# Refining a minibinder against HypA

The target is HypA from Clostridia, a protein that helps incorporate nickel into hydrogenase. The site covers its N-terminal strand, the cysteine-rich loop that follows, and neighboring strands bearing aromatic and positively charged side chains.

Target sequence: MIRTVVCQREGCCGNKFYIETIDNNLEVTCKECGSKYLFDVSYYDFVMLSNCSSCNNDTFKLFRDVEKEGIYAKCSECGEPPEKIYIDADGIQVSYEGKLLHDIKELMYQVDQRVCNLEIKVESMEHSQEVLEESLAYINKYIVDQR

Starting binder, 94 residues: GESLREIIERAYRAIDRGDLEGAREALQEYLRRIDESDEEAREAARAVREFFPRVDREARSYESMSEEDLEELDEILYEAMLASGIRPERYALQ

Computed backbone of the complex, before any changes:
């Protein structure tokens, strides 16, 4: 279930906020009373743009999905989420698509390594199976010859 | 009688249990009670009137509504509370 986020300052009921990324924090400022709230986003490696990329409006509504942890934002005029700019380990801006491609390449490398490891294990198992089949053929021949 | 606060709270309780029809009935009663002489009250009432006809073609239950519809429904309740001088519940930092 979804709930509208309201400013927590005593006597304030504002639901529109300015958003700014400052260092490793999102600073959320209530439009009505000016109260500021900080959220640590260092874990996520992005900068959130302070204006809506679709309509250039500078305020956002915040919502909370009670069944999920976290708060998300929508432009107060057009309803689009704020744009995120992804930053690599060197502090250089990358596109979402560029970050996604990098993550996919890393995943594919990991999958390739796992396939190579499986191939080695399969070859080892084939060798062991060949030895076992030879041993069983010898044993079976021994049993039949002593009939 | 049931006050505007009680009507809006009844709508919230219906939404909390996934009862869209209960919420509709509460908000229809809200429309009958609200004095639309105030611009804020007129805007809140208009939002209620426009919401349910649109949603009726798309969804009949809380579970089948889109994220945007659920956001809009909760905002309608937020606006209804403000128009009635009622302090909305806080979910921002908890």
């Amino acid at each position: 279930m979804i709930r509208t986020v309201v400013c927590q300052r005593e006597g304030c009921c504002g639901n529109k906020f300015y958003i700014e990324t400052i260092d490793n924090n999102l600073e959320v400022t209530c439009k009505e009373c000016g109260s500021k709230y900080l959220f640590d986003v260092s874990y996520y490696d992005f900068v959130m743009l302070s204006n809506c990329s679709s309509c250039n409006n500078d305020t956002f509504k915040l919502f909370r999905d009670v069944e999920k942890e976290g708060i998300y934002a929508k432009c107060s005029e057009c309803g689009e989420p704020p744009e995120k700019i992804y930053i690599d380990a060197d502090g250089i801006q990358v596109s979402y698509e560029g970050k996604l491609l990098h993550d996919i390449k890393e995943l594919m490398y990991q999958v390739d390594q796992r396939v190579c490891n499986l191939e080695i294990k399969v070859e080892s198992m084939e060798h062991s199976q060949e030895v076992l089949e030879e041993s069983l053929a010898y044993i079976n021949k021994y049993i039949v010859d002593q009939r | 009688g049931e006050s505007l606060r009680e009507i809006i709270e009844r709508a919230y309780r219906a939404i909390d249990r996934g009862d869209l029809e209960g919420a509709r009935e509460a908000l229809q009663e809200y429309l009958r009670r609200i004095d639309e002489s105030d611009e804020e009250a007129r805007e809140a009432a208009r939002a209620v009137r426009e919401f349910f006809p649109r949603v009726d073609r798309e969804a009949r239950s809380y579970e089948s509504m889109s994220e945007e519809d659920l956001e809009e429904l909760d905002e309608i309740l937020y606006e209804a509370m403000l128009a009635s001088g009622i302090r909305p519940e806080r979910y921002a930092l908890q």

All structures and effects described here come from a computational model and have not been confirmed by measurement. Each variant is made from, and compared with, the best design so far, called the reference.

## Variant 1

D16->Q with Y78->V is predicted to be very harmful. In the reference, D16 in helix 1 lies against target M1 and forms a salt bridge with target R3. Y78, in helix 4, rests on target V6 and N15 and hydrogen-bonds to the backbone of C13 and N15.

The variant cannot be placed reliably on HypA. Glutamine lacks the charge and valine lacks tyrosine's reach and hydroxyl, so either edit could be responsible.

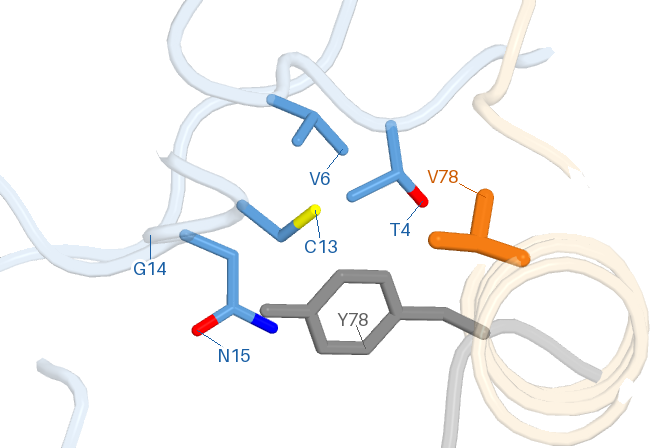
Y78->V near target T4, V6, C13, G14 and N15, with the old side chain gray, the new one orange and target residues blue. In every panel, a dashed line is a polar contact in that particular model; the discussion ignores those that don't recur across predictions.

## Variant 2

The combination of E67->D, E71->K and L82->D is strongly disfavored by the calculation. Both helix 4 glutamates originally contact target Y72 and pair with target K74, while L82 covers target C13.

No dependable binding mode remains. Placing a lysine beside target K74 plausibly turns attraction into repulsion, though the other edits may contribute.

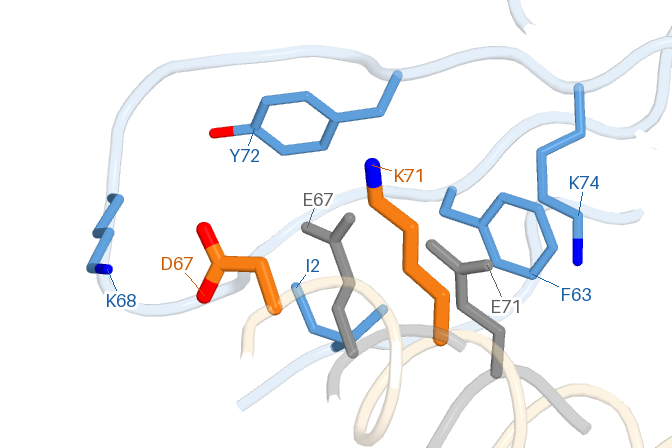
E71->K and E67->D beside target I2, F63, K68, Y72 and K74.

## Variant 3

Together, E71->Q, Y78->D and R87->L are predicted to weaken binding greatly. They remove the charge that binder E71 offers target K74, the ring lying on target V6, and the salt bridge from binder loop residue R87 to target E10. The resulting complex is too uncertain to show which loss matters most.

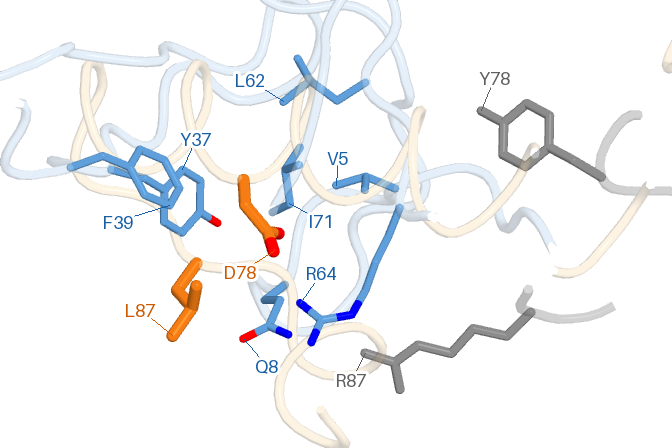
Y78->D and R87->L, with the variant laid onto the earlier design's pose, and target V5, Q8, Y37, F39, L62, R64 and I71.

## Variant 4

L82->V with R90->K is predicted to be harmless but no improvement, so the reference stays. In the binder's C-terminal loop, lysine reproduces arginine's hydrogen bonds to the backbone of target C7, R9 and C12, as suits another long, positive donor. The shorter V82 only grazes target C13, while binder R87 gains a hydrogen bond to the target C12 backbone.

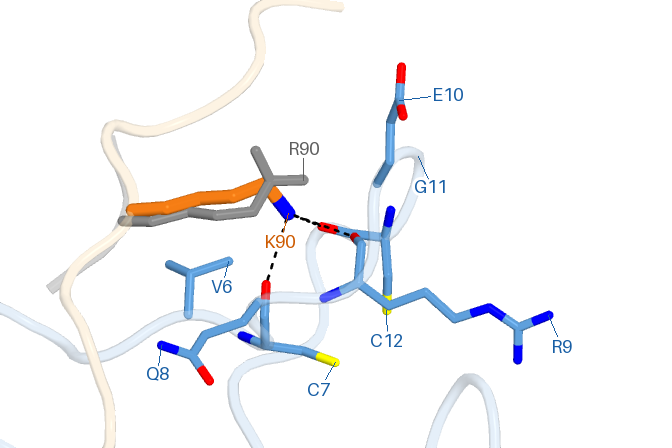
R90->K beside the target loop from V6 to C12.

## Variant 5

E58->N with Y78->F is predicted to weaken binding. Position 58, in helix 3, makes no lasting target contact before or after. F78 still rests on target V6 and N15 but, lacking a hydroxyl, loses the hydrogen bonds to the target backbone.

Binder R90 also loses its bonds to that loop, and new contacts from binder Y91 and Q94 do not compensate. The missing hydroxyl is the likelier cause, though it is not tested alone.

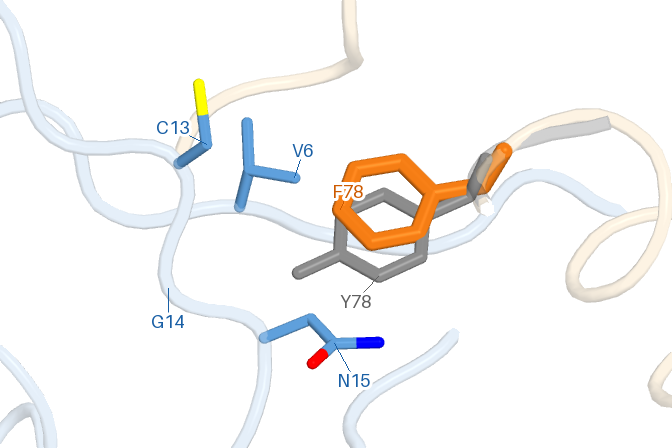
Y78->F with target V6, C13, G14 and N15.

## Variant 6

The calculation strongly disfavors E75->R, E89->Y and R90->E together. In the reference, binder E75 pairs with target K61, binder E89 brushes target V6, and binder R90 donates hydrogen bonds to the target loop.

The variant has no clear placement. Arginine may repel target K61, and glutamate cannot donate to backbone carbonyls, but these effects cannot be separated.

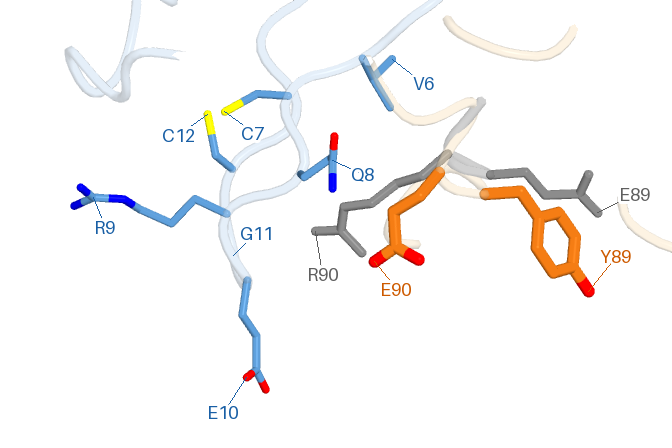
R90->E and E89->Y along target residues V6 to C12.

## Variant 7

Y62->S with A92->F is predicted to be very harmful. Both loop residues start with only glancing contacts, Y62 with target M1 and A92 with target Q8 and I71. Such light contacts do not explain why the model can no longer position the binder with confidence.

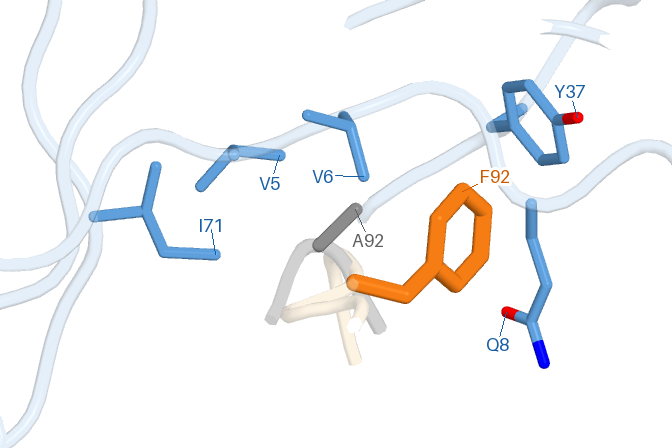
A92->F among target V5, V6, Q8, Y37 and I71.

## Variant 8

Pairing L70->I with E75->D is predicted to weaken binding sharply. In helix 4, L70 lies against target I2, while E75 contacts target F63 and pairs with K61.

Both edits look conservative, yet no reliable complex emerges. Isoleucine branches close to the backbone and may fit this helical position poorly, while aspartate shortens the acid's reach.

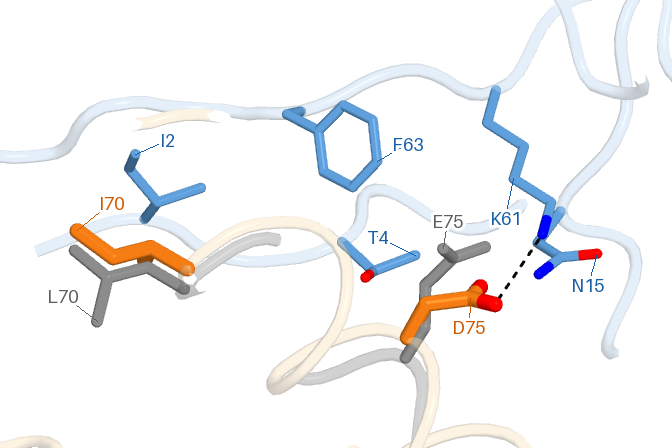
E75->D and L70->I facing target I2, T4, N15, K61 and F63.

## Variant 9

E71->D, R90->T and Q94->E are jointly predicted to be very harmful. Binder E71 normally fits among target I2, F63, Y72 and K74, hydrogen-bonding to the tyrosine and pairing with the lysine. Binder R90 holds the target loop, and Q94 only skims target Q8.

The new arrangement is uncertain. Aspartate keeps the charge at 71 but may be too short for its partners, and the other edits could add to the damage.

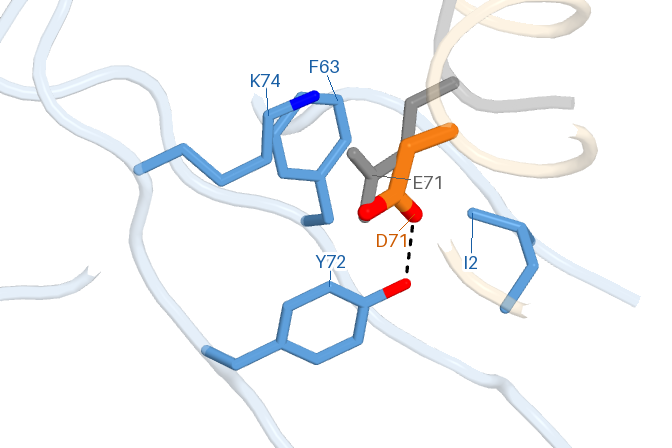
E71->D among target I2, F63, Y72 and K74.

## Variant 10

Y62->K with L70->I is heavily disfavored by the calculation. The original residues meet target M1 lightly and target I2 more closely, respectively, and the variant finds no trustworthy fit. Isoleucine at 70 again accompanies a large loss, but so does replacing Y62, leaving the cause open.

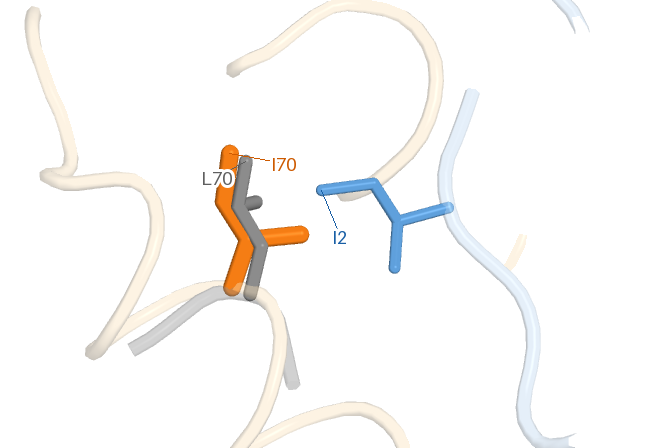
L70->I next to target I2.

## Variant 11

Predicted binding is far weaker with E71->I and R90->V. These nonpolar side chains can supply neither E71's polar bonds to target Y72 and K74 nor R90's bonds to the target loop backbone. The binder's placement becomes unreliable, consistent with a need for glutamate at 71, though not proof of it.

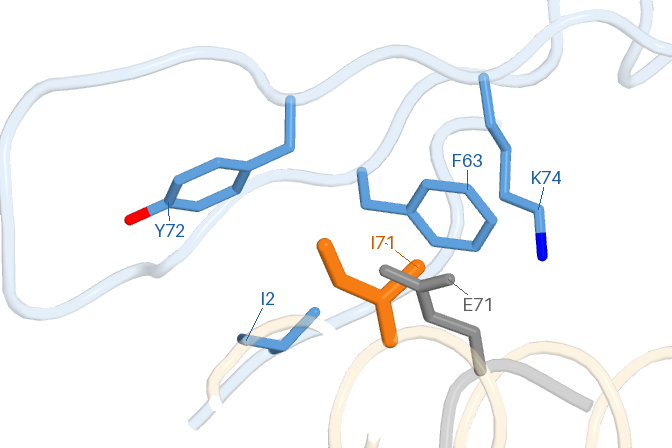
E71->I with target I2, F63, Y72 and K74.

## Variant 12

D74->Q with Y91->K is predicted to be harmful. D74, in helix 4, forms a salt bridge with target R3 and hydrogen-bonds to the side chain and backbone of target T4. Glutamine gives up these bonds and reaches the target I2 backbone instead.

In the binder's loop, Y91 leans on and hydrogen-bonds to target R3, whereas K91 finds no stable partner. Binder R90 also loses bonds to target C7 and C12. A looser hold around target R3 and T4 is a reasonable explanation.

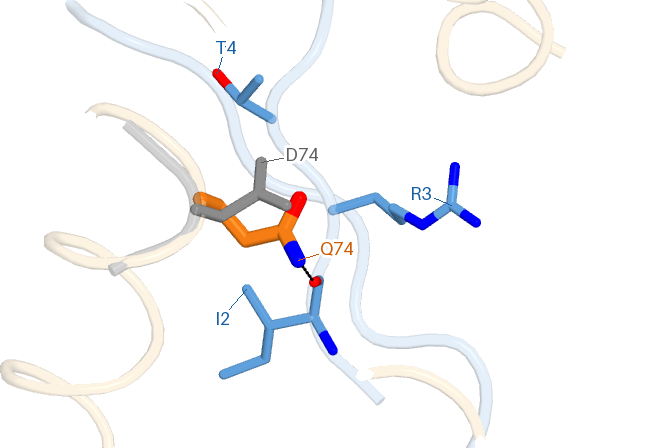
D74->Q beside target I2, R3 and T4.

## Variant 13

The combination of E68->D, R90->T and A92->L is predicted to be helpful. In helix 4, E68 hardly reaches target K74, but D68 forms a salt bridge with it. L92 rests against target Q8, which alanine only brushes.

T90 trades arginine's hydrogen bonds for contact with target V6, still touching Q8, while binder R87 gains a bond to the target R9 backbone. Arginine at 90 is thus dispensable here, although no single edit can be credited. All three enter the new reference.

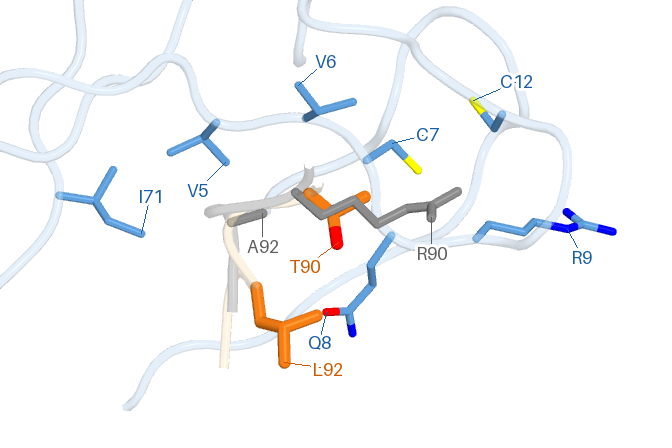
R90->T and A92->L near target V5 to R9, C12 and I71.

## Variant 14

Y62->K with D74->Y is predicted to weaken binding severely. Y62 makes only light contact with target M1, but D74 sits close against target I2, R3 and T4. The model yields no convincing complex. A bulky ring may crowd that strand, although K62 also appears in the disfavored variant 10.

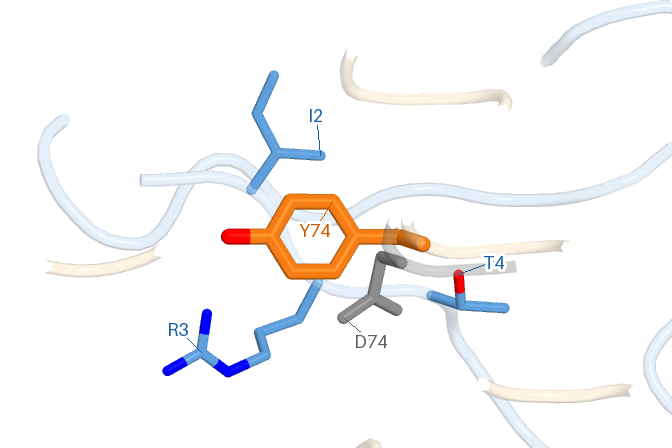
D74->Y beside target I2, R3 and T4.

## Variant 15

D74->S with E75->D is favored by the calculation. Serine loses the salt bridge to target R3 but keeps the hydrogen bonds to target T4 and adds one to the I2 backbone. D75 retains its contacts with target K61 and F63 and now bonds to T4, as does the binder backbone at both edited positions.

Binder Y78 also gains contact with target T4, while T90 and L92 slip away from target Q8. Shorter side chains may let helix 4 settle closer to the strand. Both edits are carried forward, and the tolerance of D75 here casts more suspicion on L70->I in variant 8.

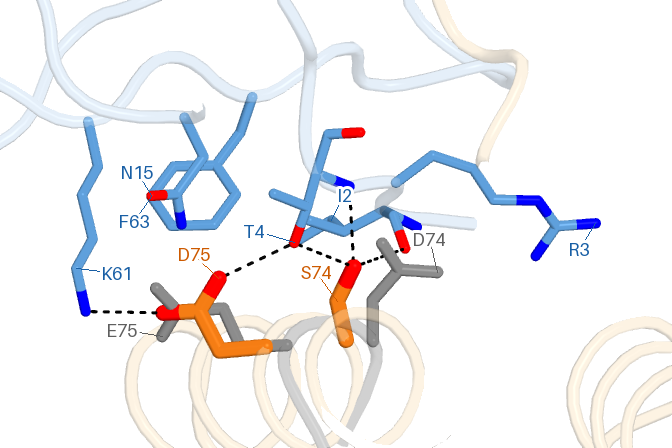
E75->D and D74->S facing target I2, R3, T4, N15, K61 and F63.

## Variant 16

L70->Q with L93->N is predicted to strengthen binding. Glutamine, which like leucine is unbranched next to the backbone, maintains the contact with target I2. In the binder's tail, L93 contacts target Q8, Y37 and F39, whereas N93 bonds through its backbone to target R64.

Elsewhere, binder Y62 and R87 gain hydrogen bonds to the backbone of target I2 and C12, respectively, and binder T90 shifts from target R3 and T4 to V6. The benefit may come from this wider rearrangement. Both edits are kept.

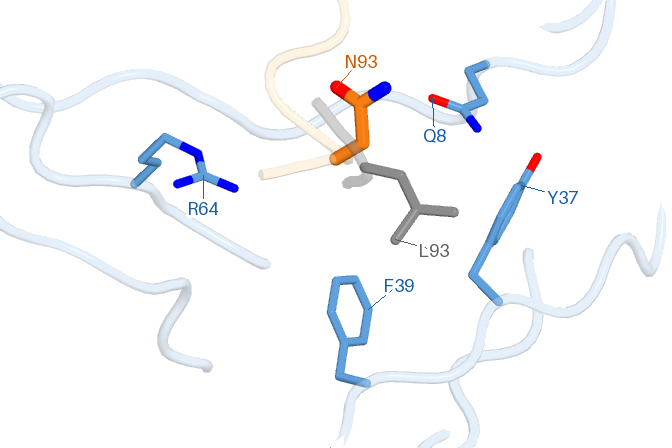
L93->N with target Q8, Y37, F39 and R64.

## The resulting design

Variant 16 is the best overall, with a confidently modelled interface, and the calculation favors it far above the start. It carries E68->D, L70->Q, D74->S, E75->D, R90->T, A92->L and L93->N.

Final sequence: GESLREIIERAYRAIDRGDLEGAREALQEYLRRIDESDEEAREAARAVREFFPRVDREARSYESMSEDDQEELSDILYEAMLASGIRPETYLNQ

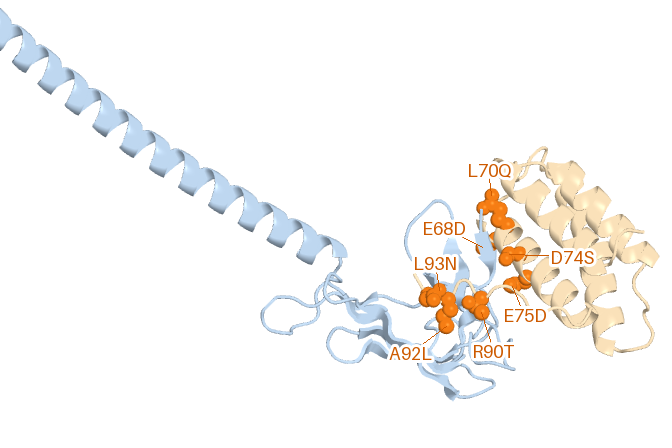
The whole final complex, with the target pale blue, the binder pale orange and side chains that differ from the start as orange spheres.

## What HypA wants from a binder

The predictions favor an acidic face on helix 4: binder E67, D68 and E71 pair with target K74, and D75 with target K61. They also favor a small hydrogen-bonding residue at 74 against target I2 to T4, leucine or glutamine at 70, and tyrosine at 78, whose ring covers target V6 while its hydroxyl reaches the loop backbone.

Around this core, binder D16 and Y91 hold target R3, and binder Y62 meets target M1 and I2. The tail is more adaptable. In the final design, its R87 bonds to the target loop backbone, T90 lies along target V6, and L92 supplies a nonpolar side chain for target V5, Y37 and F39.

Because edits always come in groups, the cautions are inferences. The predictions argue against positive charges facing the target's lysines, large residues at 74, isoleucine at 70, and replacing binder Y62, E71 or Y78.